# Substitutions in a minibinder against an Artemisia annua pentatricopeptide repeat protein

The target was a pentatricopeptide repeat-containing protein from Artemisia annua, possibly a single domain of it.

Target sequence: MGKWRFQEAFALYVELQTSGFVSPTFSLASALKTCARIGTGYVVMCMETALLEFYTKVGDMRTAQKVFDEMSERNVVSWNSMIDGYLRSGDLAMAKGLFSSMTNKDVVSWNCMVSGYFRNGDMDKALSLFQEMPERKLSSWNAMISGYRECGDVESARELFSKIDRKDHLL

Starting binder sequence: MSRIKVLLDVAEILLEILEELSDGNDDFKEKVKALRKAFEKIRDDDDMDDEERWKALVDLFLAMIRLAHKIEKEEQK

Backbone model:
């Protein structure tokens, strides 16, 4: 039991509680106490991450920002949570600022911003960002296709899908 | 309603963890005890509406984070 990730346990707990179902085999207290046995540093990280994810998920970005500012260290997951939270709240400007401030962006970081630009109706910036990505995974191509379809540009989506089929045929 | 209840449950769990982490240090124990009293006041105040509880719980969580950092720093000495 000793290495269960608190972030996954907390996300599951929030989902179960807000849906009105609580699994008898799951206990947030048990997950947190397991983290405490690993060490205080892990517990602190788990507490901060759990609160950040809760507040970004419920859309309280002012509180999420306060938690984010109190974190002694921030990993790519915490940066992506903030970016996603601001995008879902409709604050593209804040999401852009956070994205620009990241030193170590991952595919999730890039895909979040692509989806954000599509939601803002800016297909050209979404494409520009996609072309700037240092690494494109299947999720990146799917984000572009979904974005074009949601914006009503079926032709661009179909064209992009045909490029995936040619490149990924070996799988 | 359900979101406030979730936050209250989380706050109590985090207090239990802080109580465990503060074991063996009387100064930290006293600080955790003050945080628990603050939590009980937030939970039990019949005059507090959900907005007021939400804001009070934010302040409580930030105080918990700051104390956890102090405990962590003390352990690294």
């Amino acid at each position: 039991m000793g290495k269960w990730r608190f972030q996954e346990a907390f996300a599951l707990y929030v989902e179960l509680q807000t849906s009105g179902f609580v699994s008898p085999t799951f206990s947030l207290a048990s997950a947190l106490k397991t983290c405490a046995r690993i060490g205080t540093g892990y517990v602190v990280m788990c507490m901060e991450t759990a609160l950040l994810e809760f507040y970004t998920k419920v859309g309280d970005m002012r509180t999420a920002q306060k938690v984010f500012d109190e974190m002694s260290e921030r990993n790519v997951v915490s940066w992506n949570s903030m970016i996603d939270g601001y995008l879902r709240s409709g604050d593209l400007a804040m999401a852009k600022g956070l994205f620009s401030s990241m030193t170590n962006k991952d595919v999730v970081s890039w895909n979040c911003m692509v989806s954000g630009y599509f939601r803002n109706g800016d297909m050209d910036k979404a494409l520009s960002l996609f072309q700037e990505m240092p690494e494109r995974k299947l999720s990146s191509w799917n984000a572009m296709i979904s974005g074009y379809r949601e914006c009503g540009d079926v032709e661009s989506a179909r064209e992009l899908f045909s490029k995936i089929d040619r490149k990924d045929h070996l799988l | 309603m359900s979101r406030i209840k979730v936050l209250l449950d989380v706050a109590e769990i985090l207090l239990e963890i802080l109580e465990e982490l503060s074991d063996g240090n009387d100064d930290f124990k006293e600080k955790v005890k003050a945080l628990r009293k603050a939590f009980e006041k937030i939970r039990d105040d019949d005059d507090m509406d959900d907005e007021e509880r939400w804001k009070a719980l934010v302040d409580l969580f930030l105080a918990m984070i700051r104390l956890a950092h102090k405990i962590e720093k003390e352990e690294q000495k």

All structures and outcomes described here were computed predictions, and none was measured in a laboratory.

## Phe61Ile

Phe61, in the binder's third helix, lay against target Leu51 and Tyr55. For the Phe61Ile mutant, the predicted association with the target was strongly disfavored relative to the starting design, which remained the current lead. The mutant could not be placed reliably on the target. Isoleucine is also hydrophobic, but its branched shape probably substituted poorly for a flat aromatic ring.

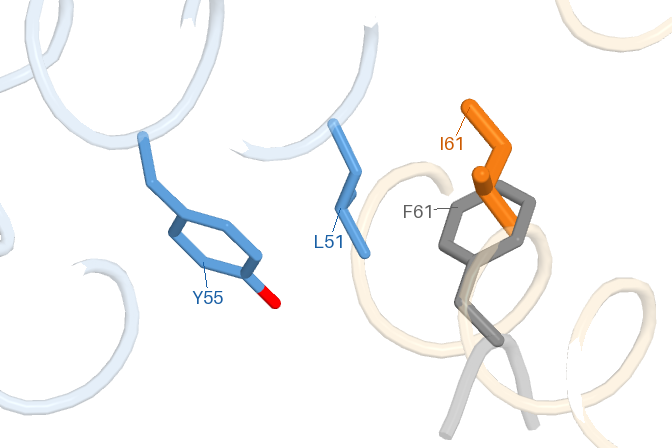
Phe61Ile beside target Leu51 and Tyr55, with the old side chain in gray, the new one in orange and target residues in blue. Dashes in these pictures mark polar contacts in a single prediction; the discussion ignores those that don't recur across predictions.

## Arg3Phe + Ala68His

Binder Arg3, in the first helix, touched target Val58, and binder Ala68, in the third, touched target Met47. The modelled interface after these substitutions was plausibly far less stable, and both were discarded. No dependable binding arrangement emerged. Each substitution introduced a ring that may have fitted poorly, but their effects could not be separated here.

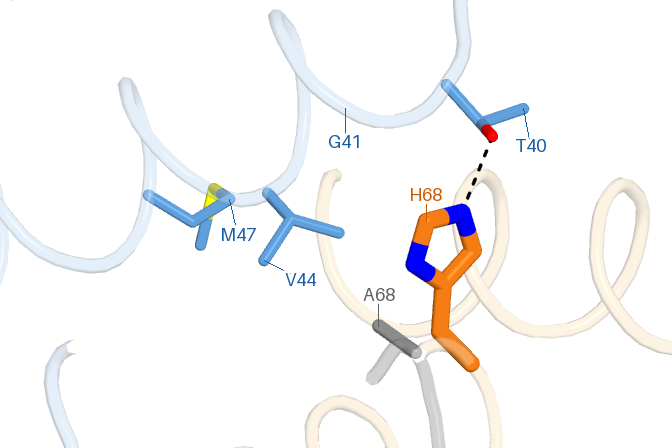
Ala68His with target Thr40, Gly41, Val44 and Met47.

## Ile13Asn

Ile13, in the binder's first helix, contacted target Leu28, Ala29 and Leu32. Introducing asparagine gave a large decline in predicted binding, and the current lead was retained. The mutant's position on the target was uncertain, leaving no contacts to explain the result. One replacement could not establish how other polar residues would fare here.

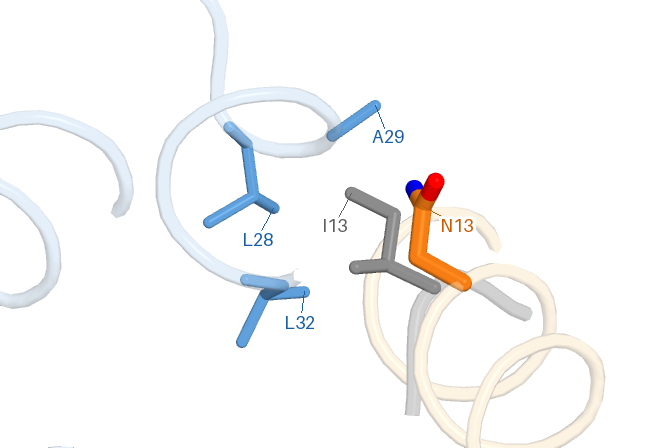
Ile13Asn with target Leu28, Ala29 and Leu32.

## Ile13Asp + Ile65Leu

Binder Ile13 again began against target Leu28, Ala29 and Leu32, while binder Ile65, in the third helix, rested on target Glu48 and Leu51. The computed association of this mutant was heavily disfavored, and it was dropped. Its binding geometry was unresolved. One substitution added a charge and the other moved a side-chain branch, and neither could be blamed individually.

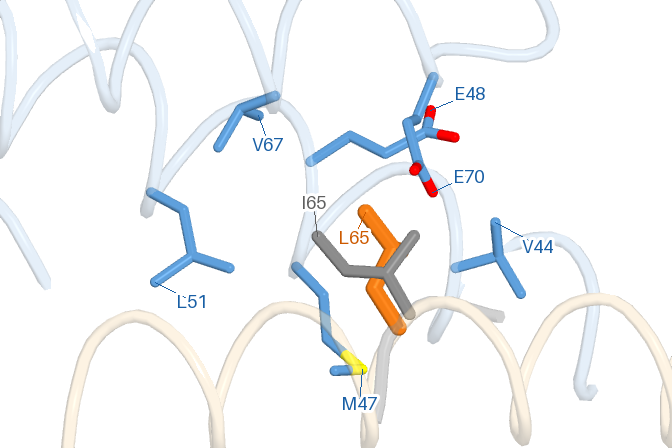
Ile65Leu among target Val44, Met47, Glu48, Leu51, Val67 and Glu70.

## Ile17Arg

Ile17, in the binder's first helix, lay against target Leu32 and Lys33. After Ile17Arg, the predicted interface was plausibly much less stable, so isoleucine stayed. No trustworthy complex was obtained. Arginine may have disturbed the nonpolar packing while bringing a positive charge close to that of target Lys33.

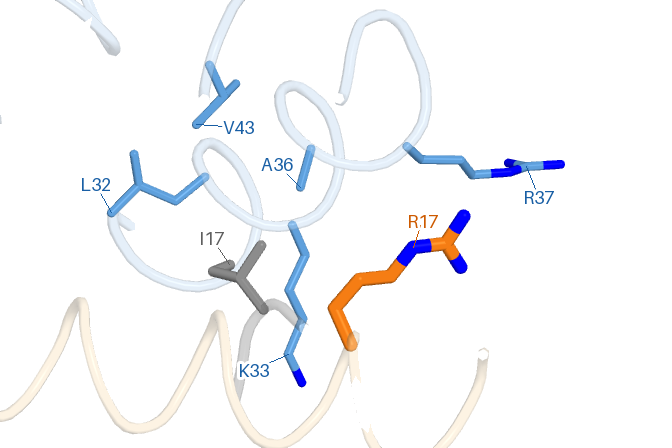
Ile17Arg with target Leu32, Lys33, Ala36, Arg37 and Val43.

## Ile13Asp + Glu72Asn

Binder Ile13 contacted target Leu28, Ala29 and Leu32, and binder Glu72, late in the third helix, contacted target Thr40 and Gly41. Introducing this pair improved predicted binding, and the mutant became the current lead.

Asp13 kept target Leu28 and Ala29 but lost Leu32. Asn72 stayed against target Thr40 and formed a hydrogen bond to the backbone of target Gly41, while binder His69 gained contact with target Ser72. An asparagine amide can donate a hydrogen bond, which a glutamate carboxylate cannot, and this may have suited the site. Neither substitution was tested alone, however, so the gain belonged to the pair. Aspartate at binder position 13 was evidently tolerable in this combination.

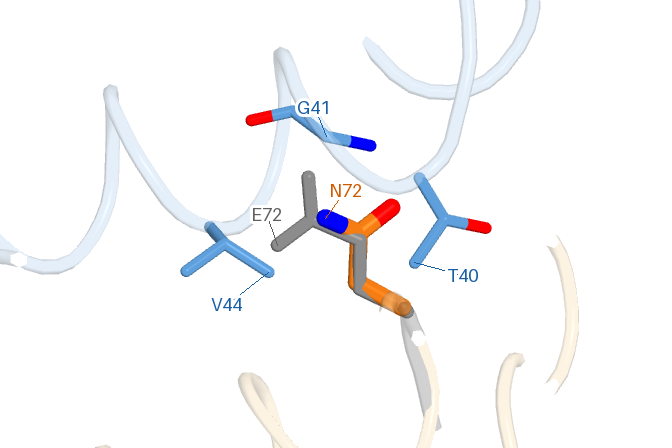
Glu72Asn with target Thr40, Gly41 and Val44.

## Leu62Ile + Arg66Leu

In the binder's third helix, Leu62 touched target Lys66 and Val67, and Arg66 formed a salt bridge with target Glu70. For the binder carrying both substitutions, the predicted association was strongly disfavored, and the current lead stood. No placement could be trusted. Leucine cannot form the salt bridge, a plausible cost, although the altered branching at position 62 may also have mattered.

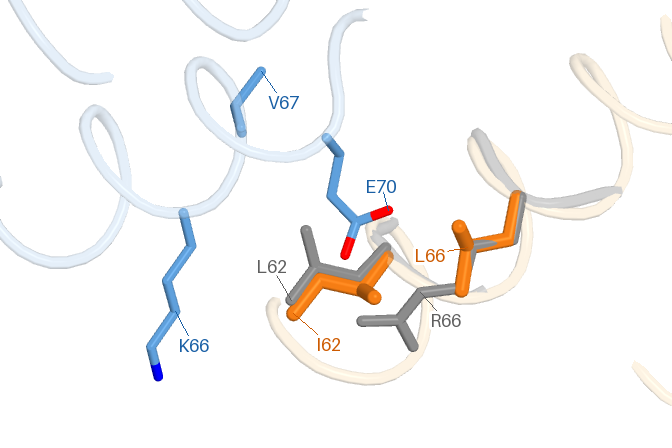
Leu62Ile + Arg66Leu, superimposed on the earlier design's pose, with target Lys66, Val67 and Glu70.

## Trp54Phe + His69Ile

Binder Trp54, in the third helix, lay against target Phe54, Tyr55, Val58 and Asp60 and hydrogen-bonded to Asp60. Further along, binder His69 touched target Val44 and Ser72 and hydrogen-bonded to target Glu48 and the Glu70 backbone. The modelled interface after both substitutions was plausibly far less stable, and neither was kept. The mutant lacked a well-defined bound position. Both new side chains lack hydrogen-bonding groups, so either or both may have removed a polar anchor.

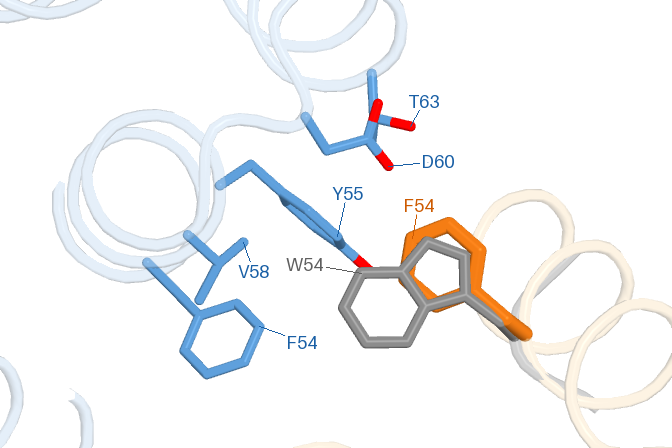
Trp54Phe, overlaid on the earlier design's pose, with target Phe54, Tyr55, Val58, Asp60 and Thr63.

## Leu14Ala + Glu75Met

Leu14, in the binder's first helix, contacted target Met47 and Leu51. Glu75, near the binder's C-terminus, touched and hydrogen-bonded to target Thr40. Introducing alanine and methionine brought a steep decline in predicted binding, and the mutant was set aside. Its arrangement on the target remained uncertain. Alanine may have left hydrophobic space unfilled, and methionine is a poor hydrogen-bond partner, but their shares were unknown.

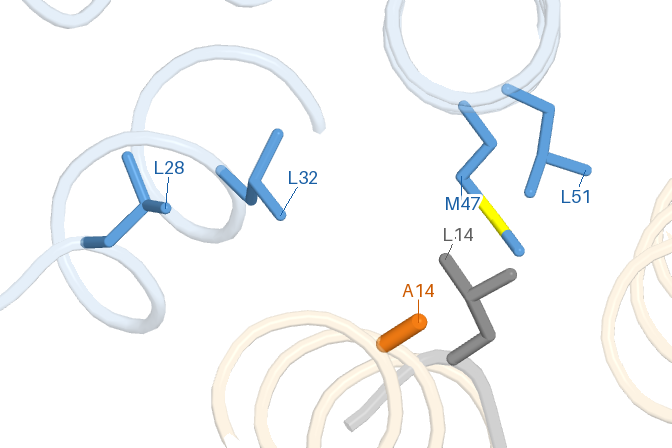
Leu14Ala with target Leu28, Leu32, Met47 and Leu51.

## Ala68His

In the current lead, binder Ala68 sat against target Val44 and Met47. With Ala68His as the only substitution, the computed association was strongly disfavored, and alanine was retained. The complex could not be modelled with confidence. The helix probably approached the target too closely here to admit a larger, polar ring. This substitution might therefore have sufficed to cause the earlier decline with Arg3Phe + Ala68His.

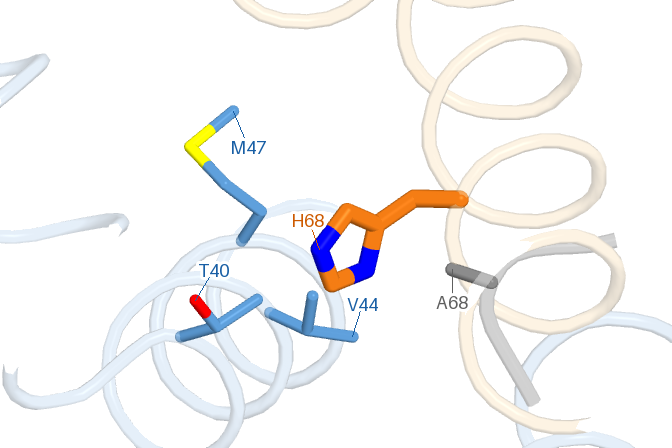
Ala68His with target Thr40, Val44 and Met47.

## Leu62Tyr

Binder Leu62 rested on target Lys66 and Val67. After Leu62Tyr, the predicted interface was plausibly much less stable, and the current lead was unchanged. No reliable geometry was found. A long, rigid phenol may have been hard to accommodate where leucine met the target's valine and lysine.

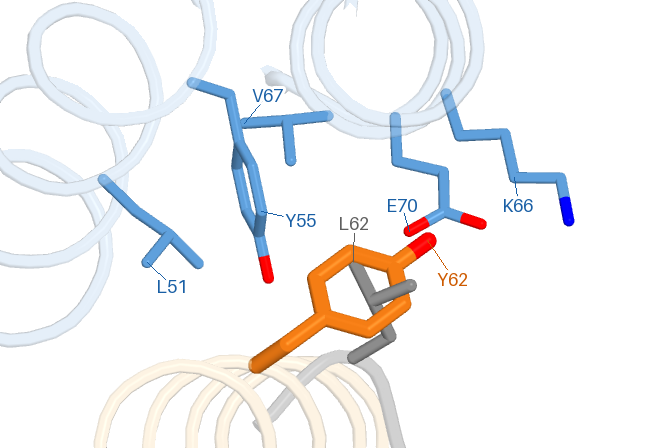
Leu62Tyr with target Leu51, Tyr55, Lys66, Val67 and Glu70.

## Glu20Tyr + Ile65Val

Glu20, in the binder's first helix, only grazed target Lys33, while binder Ile65 contacted target Glu48 and Leu51. Introducing this pair caused a large decline in predicted binding, and it was not carried forward. Tyr20 lay against target Ala36, and the shorter Val65 kept target Glu48 but no longer reached Leu51. The lost hydrophobic contact, the removal of a negative charge near target Lys33, or both could have been responsible.

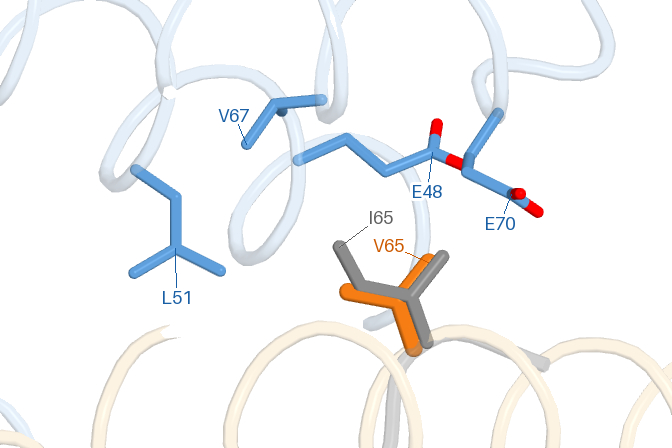
Ile65Val with target Glu48, Leu51, Val67 and Glu70.

## Arg3Thr

Binder Arg3 touched target Val58. For the Arg3Thr mutant, the predicted association was disfavored relative to the current lead, and arginine stayed. Thr3 contacted target Phe54 instead. The long aliphatic stem of arginine may have covered target Val58 in a way that the short threonine could not.

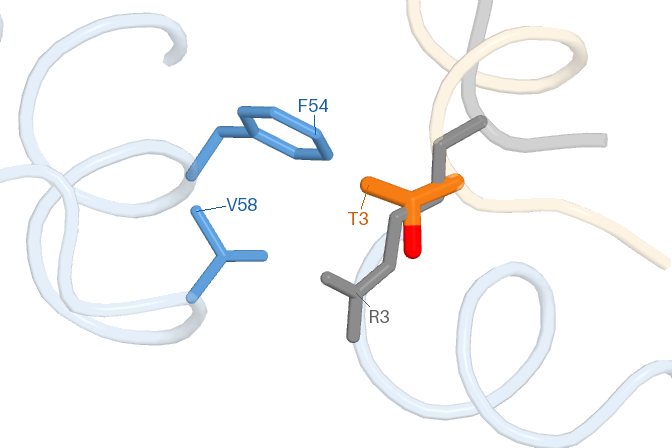
Arg3Thr with target Phe54 and Val58.

## Leu14Val + Glu75Asp

Binder Leu14 lay against target Met47 and Leu51, and binder Glu75 touched and hydrogen-bonded to target Thr40. The modelled interface after these substitutions was plausibly far less stable, and both were rejected. Val14 reached only target Met47. Asp75 preserved the hydrogen bond to target Thr40 but not the packing, and binder Phe61 lost target Tyr55. Shortening both side chains seemed to loosen the fit, although neither effect was isolated.

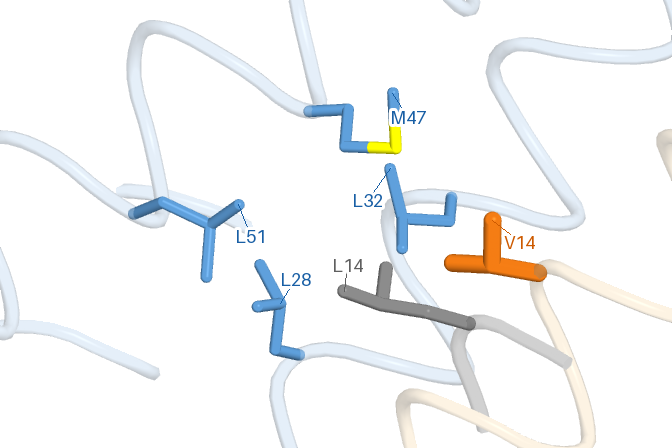
Leu14Val with target Leu28, Leu32, Met47 and Leu51.

## Leu14Phe

The same binder leucine, in contact with target Met47 and Leu51, was next replaced on its own. Introducing phenylalanine improved predicted binding, and this mutant became the current lead, retaining Asp13 and Asn72.

Phe14 kept target Met47 and Leu51 and also reached Leu32, while binder Ile17 and Leu21 gained packing against target Val43. Elsewhere, binder Leu21 lost target Thr40, binder Phe61 lost target Tyr55, and binder His69 lost its hydrogen bond to the target Glu70 backbone. Fuller occupation of the hydrophobic patch probably outweighed these losses, consistent with the declines of the mutants carrying alanine or valine here.

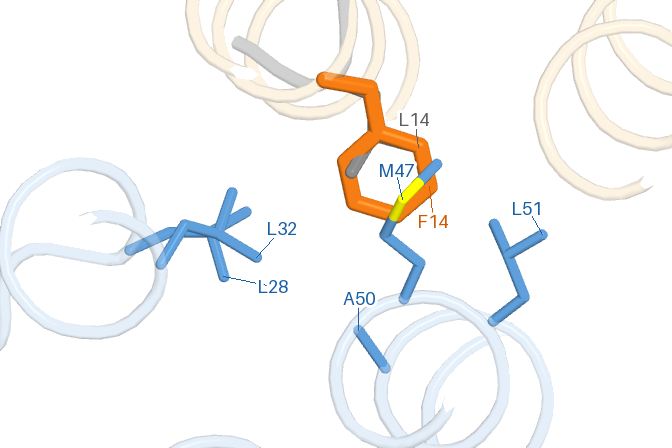
Leu14Phe with target Leu28, Leu32, Met47, Ala50 and Leu51.

## Phe61Ala

In the current lead, binder Phe61 contacted target Leu51. The computed association of the Phe61Ala mutant was disfavored, and phenylalanine was kept. Ala61 still touched target Leu51, but a methyl group presumably buried less surface than the ring. The decline was milder than with isoleucine, so shape may have mattered as well as size, although the two were tested in different backgrounds.

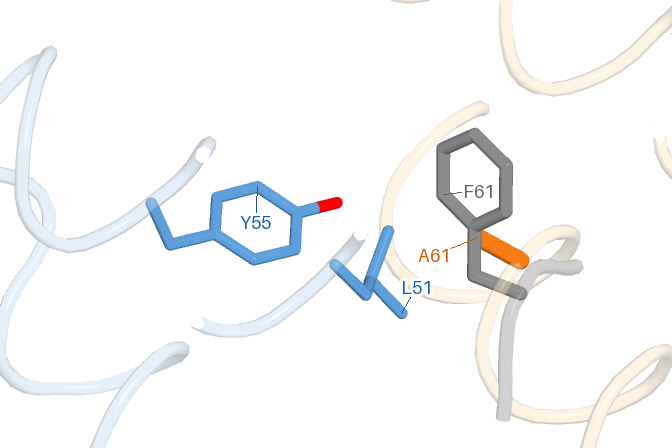
Phe61Ala with target Leu51 and Tyr55.

## Asp50Gln + Val58Ala

In the binder's third helix, Asp50 had no consistent contact with the target, whereas Val58 lay against target Tyr55 and Thr63. After both substitutions, the predicted interface was plausibly much less stable, and the current lead was retained. The mutant could not be positioned reliably. Trimming the valine may have opened a gap, but an indirect effect of Asp50Gln could not be excluded.

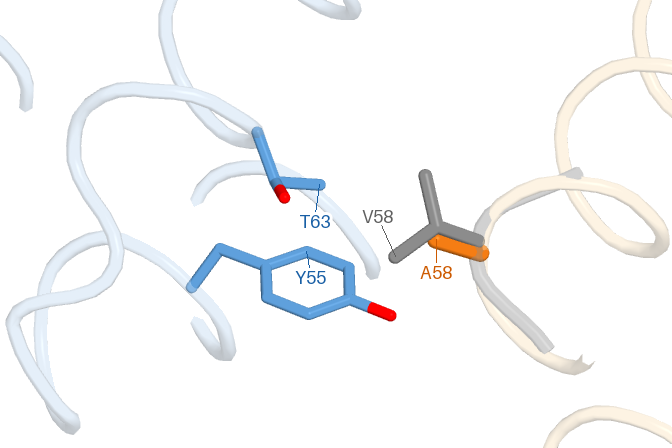
Val58Ala, superimposed on the earlier design's pose, with target Tyr55 and Thr63.

## Final design

The best design carried Ile13Asp + Leu14Phe + Glu72Asn. Its predicted binding was far better than that of the starting design, and its interface was modelled with confidence.

Final binder sequence: MSRIKVLLDVAEDFLEILEELSDGNDDFKEKVKALRKAFEKIRDDDDMDDEERWKALVDLFLAMIRLAHKINKEEQK

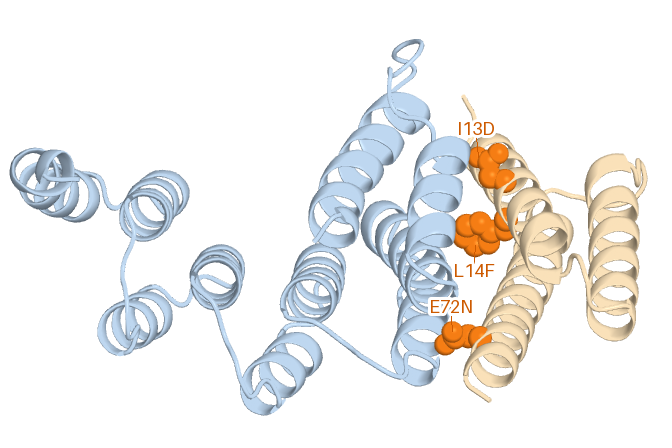
The whole final complex, with the target in pale blue, the binder in pale orange and side chains that differ from the start as orange spheres.

## What the predictions favored

The predictions favored a well-filled hydrophobic center, presented by the binder's first and third helices. Phenylalanine at binder position 14 covered target Leu32, Met47 and Leu51, and single substitutions supported keeping binder Ile17, Phe61 and Leu62, a small residue at 68 and the long arginine at 3. Binder Trp54, Val58 and Ile65 extended this packing, although they were altered only in pairs.

Polar partners surrounded that center. Binder Glu20 and Arg66 formed salt bridges with target Lys33 and Glu70, respectively. Binder Trp54 hydrogen-bonded to target Asp60, binder His69 to target Glu48, binder Asn72 to the target Gly41 backbone, and binder Glu75 to target Thr40. Asp13 was favored only together with Asn72, and the individual worth of these polar residues remained unresolved.

The predictions argued against arginine at binder position 17, bulky rings at 62 and 68, loss of the ring at 61, and threonine or asparagine at 3 and 13, respectively. Paired substitutions further cautioned against shortening the side chains at 14, 58 and 65 or removing the surrounding hydrogen bonds and salt bridges.